# Designing a nanobody against ClpS

The target is the ATP-dependent Clp protease adaptor ClpS from the Bacteroidota/Chlorobiota group.

Target sequence: MPYFPTEHTDTLLAEDTVTGLQSHVILYNDDEHTIEEVVVQIVLATGYSFPYAMKLTMAVHTSGKETVFTGTISDCLRVASVLQEIQLQTEIVF

Starting nanobody, numbered sequentially rather than by an antibody scheme: QVQLVESGGGLVQAEGSLRLSCLVSGDVPFPRYLGWYRQAPGKQREFVARIRSNGNIKYADSVRGRFTISKDNSKKTLYLQMGSLQPEDTAVYYCRLLDFRDYWGQGTQVTVSS

In silico complex, binder last:
Amino acid sequence: MPYFPTEHTDTLLAEDTVTGLQSHVILYNDDEHTIEEVVVQIVLATGYSFPYAMKLTMAVHTSGKETVFTGTISDCLRVASVLQEIQLQTEIVF
Amino acid sequence: QVQLVESGGGLVQAEGSLRLSCLVSGDVPFPRYLGWYRQAPGKQREFVARIRSNGNIKYADSVRGRFTISKDNSKKTLYLQMGSLQPEDTAVYYCRLLDFRDYWGQGTQVTVSS
Repeated sequence: MPYFPTEHTDTLLAEDTVTGLQSHVILYNDDEHTIEEVVVQIVLATGYSFPYAMKLTMAVHTSGKETVFTGTISDCLRVASVLQEIQLQTEIVF
Repeated sequence: QVQLVESGGGLVQAEGSLRLSCLVSGDVPFPRYLGWYRQAPGKQREFVARIRSNGNIKYADSVRGRFTISKDNSKKTLYLQMGSLQPEDTAVYYCRLLDFRDYWGQGTQVTVSS
């Protein structure tokens, strides 16, 4: 008699419905990029407006780091990948 | 428009000292980064020292303890005080300002004779 009380199914379903638990992409300040380069790359990675990307870039500059994107882990990986194309330093936090 | 002009280079004997200056002209309200780089013949340009807008200072390991970076905001001038100079410090020294755009000076020659 097969028995399948599996927490995996419930966990996966609960994780799918609670995947609103967000991941975050942190961008770190560096000594290599101009403000213009960082702003453009944030726009490319996220689709944000230039003014908002500029605001984020200035926050990275003044604070040393800033959360520049929040979303699913899959989206955060995509955003981080685009930022890293020009060697920006990023971290994904959960 | 922003321009960077280095001065203070020259010929100096080993163990001697020099002070480099970099005059920043033009409107740059609050630069992220002011720094010094150098390029010896046949070598790639290398980092020497920098000051960030928050006052944080960094030195290359090869110059730590011998060089001091500073700035005078009223004169819009970045300085590099170089002490205990060695022949290996011979290079063209460049001033760098990193902000919205990346600005470099034309360089000043430093030659350290043995």

Every structure here is modeled, and every binding outcome is predicted from such models rather than measured.

## 1. R50D and L98H

With R50D in CDR2 and L98H in CDR3, predicted binding is much weaker. In the parent sequence, Arg50 forms a salt bridge with target Asp31, and Leu98 lies against the target's Asp31–Thr34 loop. The mutant cannot be placed reliably. Charge repulsion and lost hydrophobic packing are both plausible causes.

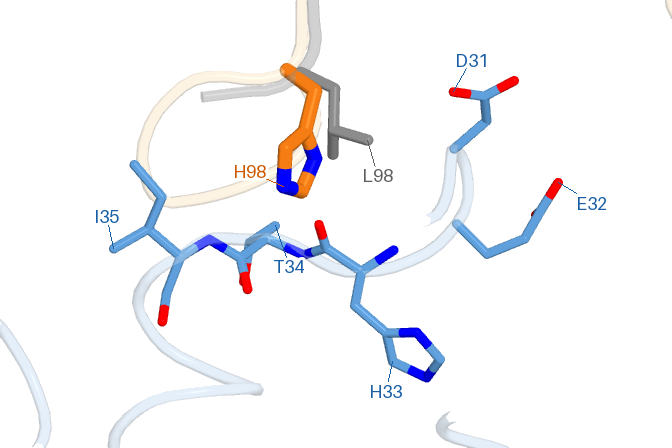
L98H overlaid on the parent pose near target Asp31 to Ile35, with the old side chain gray, the new one orange and target residues blue. Dashes in these pictures mark polar contacts in a single prediction; a bond that most other predictions lack is treated as absent in the text.

## 2. L98G and D99Y

The CDR3 pair L98G and D99Y scores far below the parent sequence. Glycine removes the side chain that rests on the target loop, while tyrosine adds bulk where the binder backbone hydrogen-bonds to target Ile35. With no dependable model of the complex, neither can be singled out.

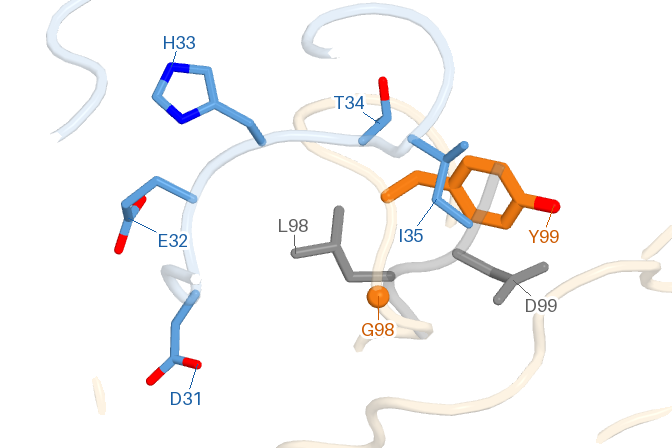
L98G and D99Y overlaid on the parent pose beside target Asp31 to Ile35.

## 3. L98Y and R101Y

Together, L98Y and R101Y are predicted to be severely damaging. Binder Leu98 sits against the target loop, whereas Arg101 only grazes target Thr34 and Glu36. A ring at position 98 may fit poorly, or the lost positive charge may matter, but the mutant's contacts are uncertain.

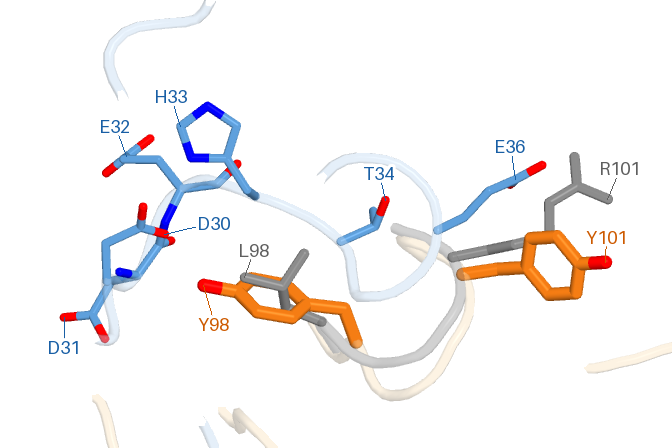
L98Y and R101Y overlaid on the parent pose near target Asp30 to Thr34 and Glu36.

## 4. R32W

R32W, in CDR1, is predicted to destabilize the complex greatly. Binder Arg32 hydrogen-bonds to target Asn29, His61 and the backbone of Asp30 and His33, and leans on Ile35 and His61. No convincing pose emerges with tryptophan, whose rigid rings may not fit where flexible arginine does.

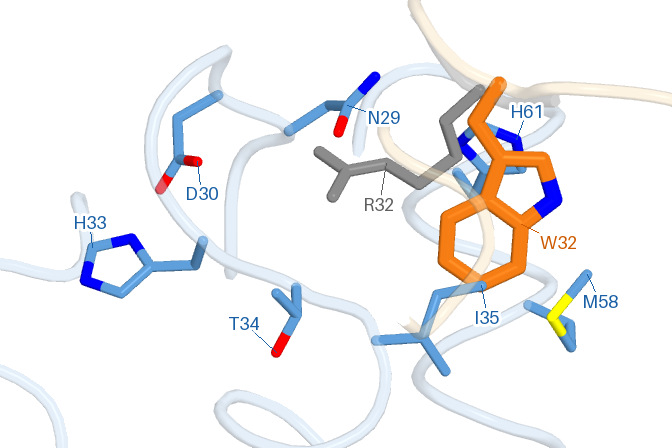
R32W overlaid on the parent pose among target Asn29, Asp30, His33, Ile35 and His61.

## 5. R96E

The CDR3 mutant R96E underperforms badly in silico. Binder Arg96 donates a hydrogen bond to the backbone of target Asp31. Glutamate cannot do so and would probably be repelled by target Asp30, Asp31 and Glu32, although its position is unresolved.

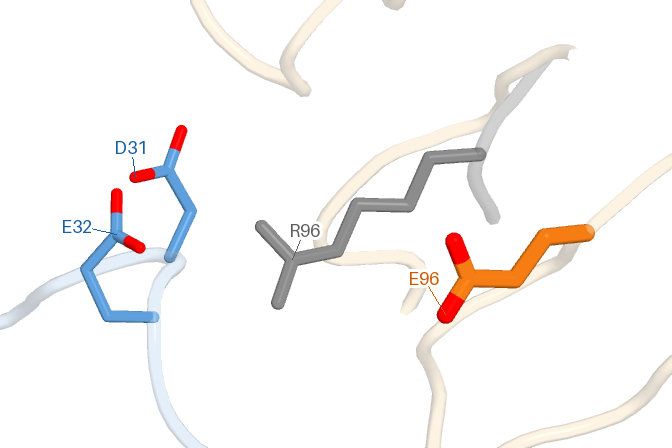
R96E with target Asp31 and Glu32.

## 6. R96G and F100D

Combining R96G with F100D makes predicted binding far weaker. Binder Phe100 nestles against target Ile35, Glu36 and Met54, all helical residues, while its backbone hydrogen-bonds to Thr34 and Glu36. The mutant has no trustworthy pose. Aspartate seems ill suited to this partly hydrophobic, partly acidic patch, and glycine also forfeits the Arg96 side chain.

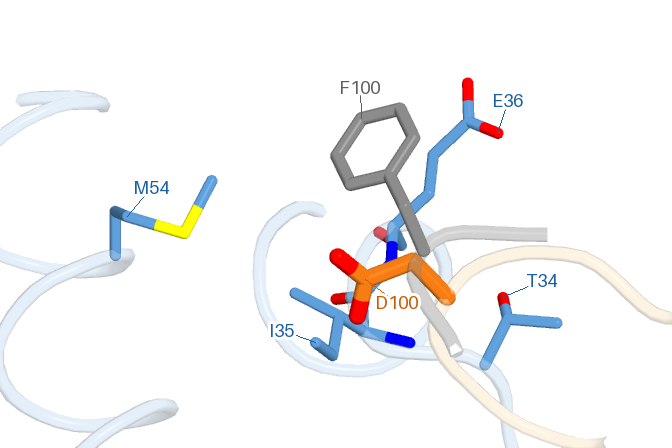
F100D overlaid on the parent pose with target Thr34, Ile35, Glu36 and Met54.

## 7. D99A and D102Q

With D99A and D102Q in CDR3, predicted binding is much stronger, and this mutant becomes the parent sequence. Local contacts hardly differ: Ala99 keeps the backbone hydrogen bond to target Ile35, and Gln102, like the aspartate, only brushes target Thr34. Binder Arg96 gains a hydrogen bond to the backbone of target Glu32. Shedding negative charge near an acidic surface is a likely benefit, though the share of each change is unknown.

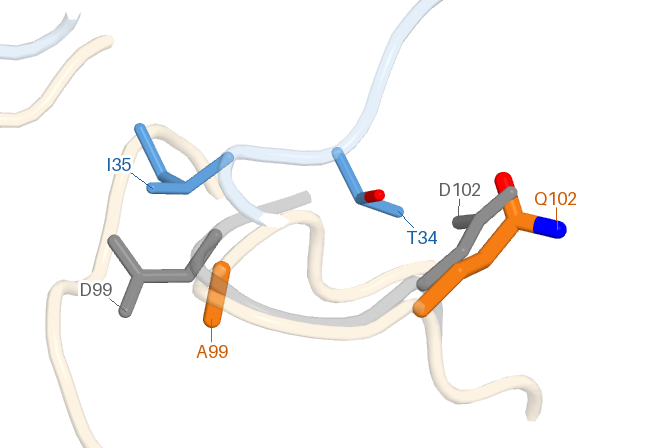
D99A and D102Q with target Thr34 and Ile35.

## 8. Y33F and L98S

Y33F in CDR1, paired with L98S, scores far below the new parent sequence. Phe33 still touches target Asp31 but lacks the hydroxyl that bonded to its backbone. Ser98 merely skims target His33, where leucine covered Asp31, His33 and Thr34. Binder Arg96 also loses its bond to target Glu32. Together these losses suggest a looser hold on the loop.

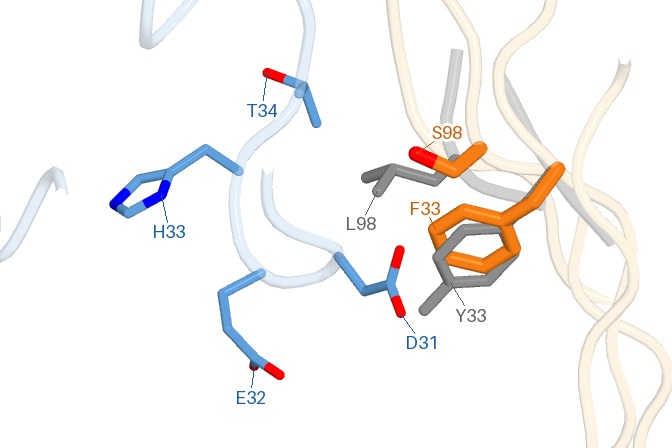
Y33F and L98S beside target Asp31 to Thr34.

## 9. R32T

R32T is predicted to be advantageous and is carried into the parent sequence. Threonine keeps the packing against target Ile35 and His61 but gives up arginine's hydrogen bonds, and the bond from binder Arg96 to target Glu32 disappears too. The contacts alone do not explain the gain. Perhaps a compact side chain fits with less strain than arginine or the bulkier tryptophan.

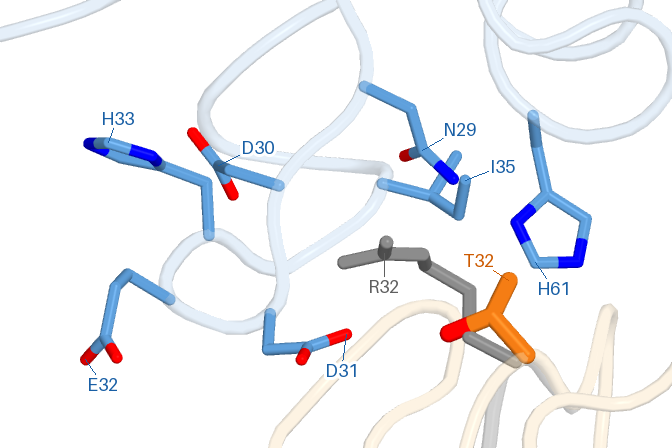
R32T among target Asn29 to His33, Ile35 and His61.

## 10. R52N and L98P

R52N in CDR2 and L98P are jointly predicted to destabilize the complex severely. In the parent sequence both positions meet target Asp31, Arg52 through a salt bridge and Leu98 through packing. Asparagine lacks the charge and proline may distort CDR3, but the model is too uncertain to show either effect.

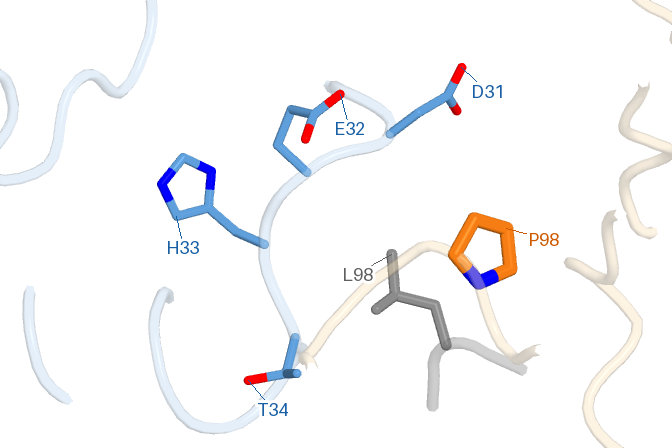
L98P overlaid on the parent pose beside target Asp31 to Thr34.

## 11. R101G

For R101G, predicted binding is far weaker. Although marginal in the starting nanobody, Arg101 forms a salt bridge with target Glu36 in the current parent sequence. Glycine removes that charge and may make CDR3 floppier, either of which could explain why no clear binding mode is found.

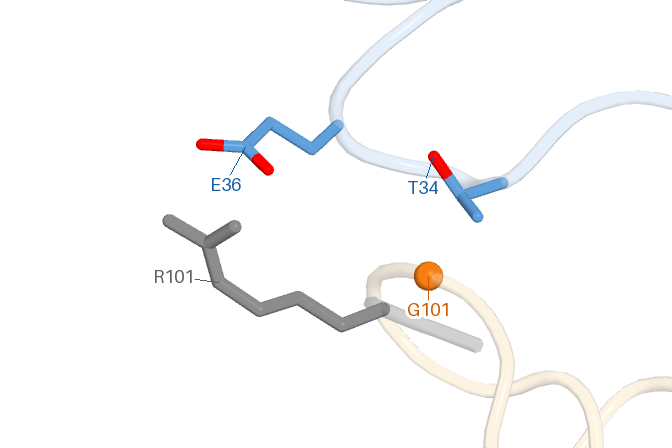
R101G overlaid on the parent pose with target Thr34 and Glu36.

## 12. F30I

The CDR1 change F30I scores below the parent sequence. Binder Phe30 rests on target Met54 and Met58, and isoleucine keeps both contacts while also reaching Ile35. The contacts offer no obvious reason for the decline, though a flat aromatic ring may suit methionines better than a branched chain does.

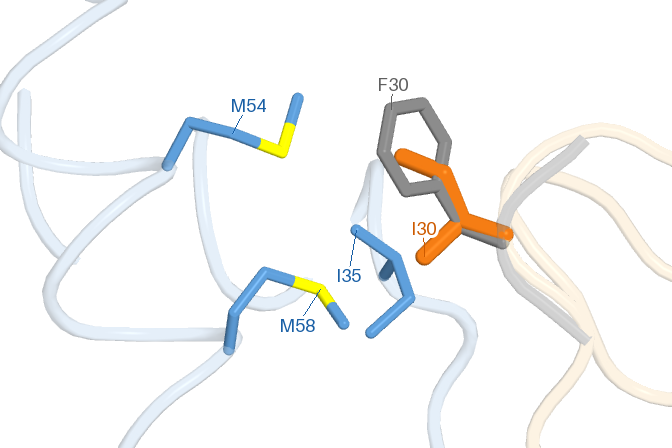
F30I with target Ile35, Met54 and Met58.

## 13. A99D and R101Y

The mutant carrying A99D and R101Y underperforms heavily in silico. It restores an acid where the binder backbone meets target Ile35 and removes the arginine that pairs with target Glu36. Its new contacts cannot be assigned, but both changes make the binder more negative, which probably disfavors this site.

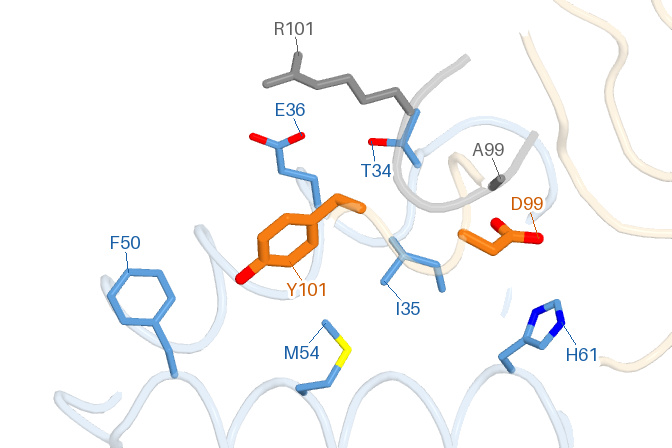
A99D and R101Y with target Thr34 to Glu36, Phe50, Met54 and His61.

## 14. T32D

T32D is predicted to be highly damaging. Aspartate stays against target His61 and hydrogen-bonds to it, but loses threonine's contact with Ile35. Elsewhere, binder Ser53 loses its bond to target His61, while binder Phe30 reaches target Ile35 and binder Arg52 bonds to the backbone of target Asp30. Placing negative charge near the acidic loop plausibly outweighs these gains.

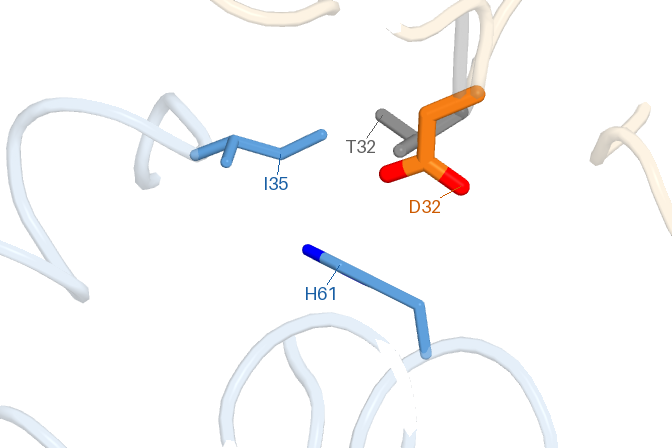
T32D with target Ile35 and His61.

## 15. R50L

R50L scores far below the parent sequence. Binder Arg50 both lies against target Asp31 and forms a salt bridge with it. Leucine makes no lasting contact with the target, and the nanobody adopts a different pose, suggesting that the arginine helps to orient it.

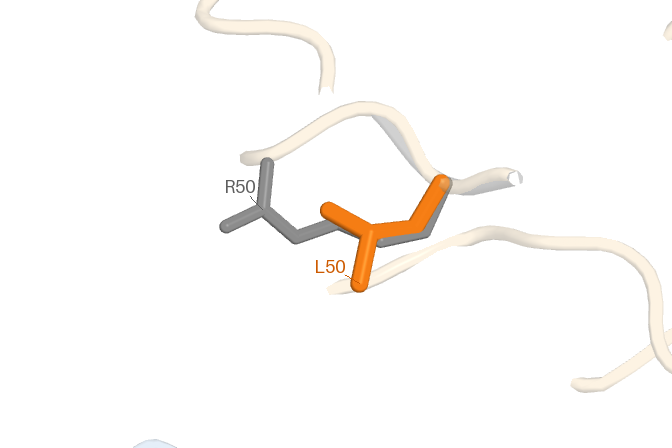
R50L with the parent binder overlaid on the new pose, where no target residue is near enough to draw.

## 16. R52A and R101N

R52A with R101N gives much weaker predicted binding. The changes remove the salt bridges to target Asp31 and Glu36, respectively, and the mutant's placement is uncertain. The result fits a need for positive charge, without isolating the role of binder Arg52.

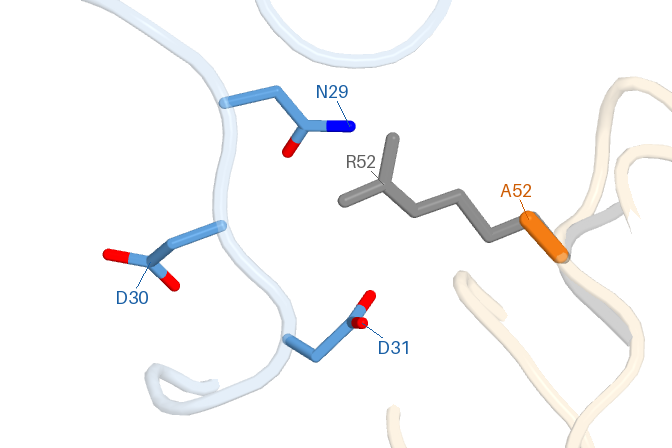
R52A overlaid on the parent pose near target Asn29, Asp30 and Asp31.

## What ClpS wants from a binder

The best design overall is mutant 9, which carries R32T, D99A and D102Q. Its predicted binding is far stronger than the starting nanobody's, and its interface is modeled with moderate confidence.

Final sequence: QVQLVESGGGLVQAEGSLRLSCLVSGDVPFPTYLGWYRQAPGKQREFVARIRSNGNIKYADSVRGRFTISKDNSKKTLYLQMGSLQPEDTAVYYCRLLAFRQYWGQGTQVTVSS

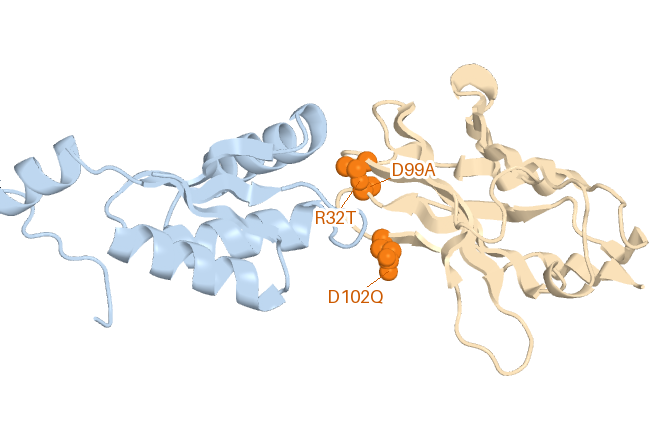
The final complex, with the target pale blue, the binder pale orange and the side chains from R32T, D99A and D102Q as orange spheres.

The predictions favor positive charge facing the target's acidic residues. Binder Arg50 and Arg52 pair with target Asp31, binder Arg96 bonds to that residue's backbone, and binder Arg101 pairs with target Glu36. Single changes support arginine at positions 50, 96 and 101.

Against the target's helices, the models prefer an aromatic ring at binder position 30, on Met54 and Met58, and a compact, neutral residue at position 32, on Ile35 and His61. Binder Ser53 also bonds to target His61. Binder Ala99 and Phe100 make backbone hydrogen bonds along target Thr34–Glu36, with the phenyl ring adding packing, while binder Tyr33 and Leu98 cover target Asp31. Keeping Tyr33, Arg52, Leu98 and Phe100 looks prudent, although each is changed only alongside another residue.

The predictions argue against adding acids at the interface, removing the arginines that engage target Asp31 and Glu36, or putting a bulky ring at binder position 32.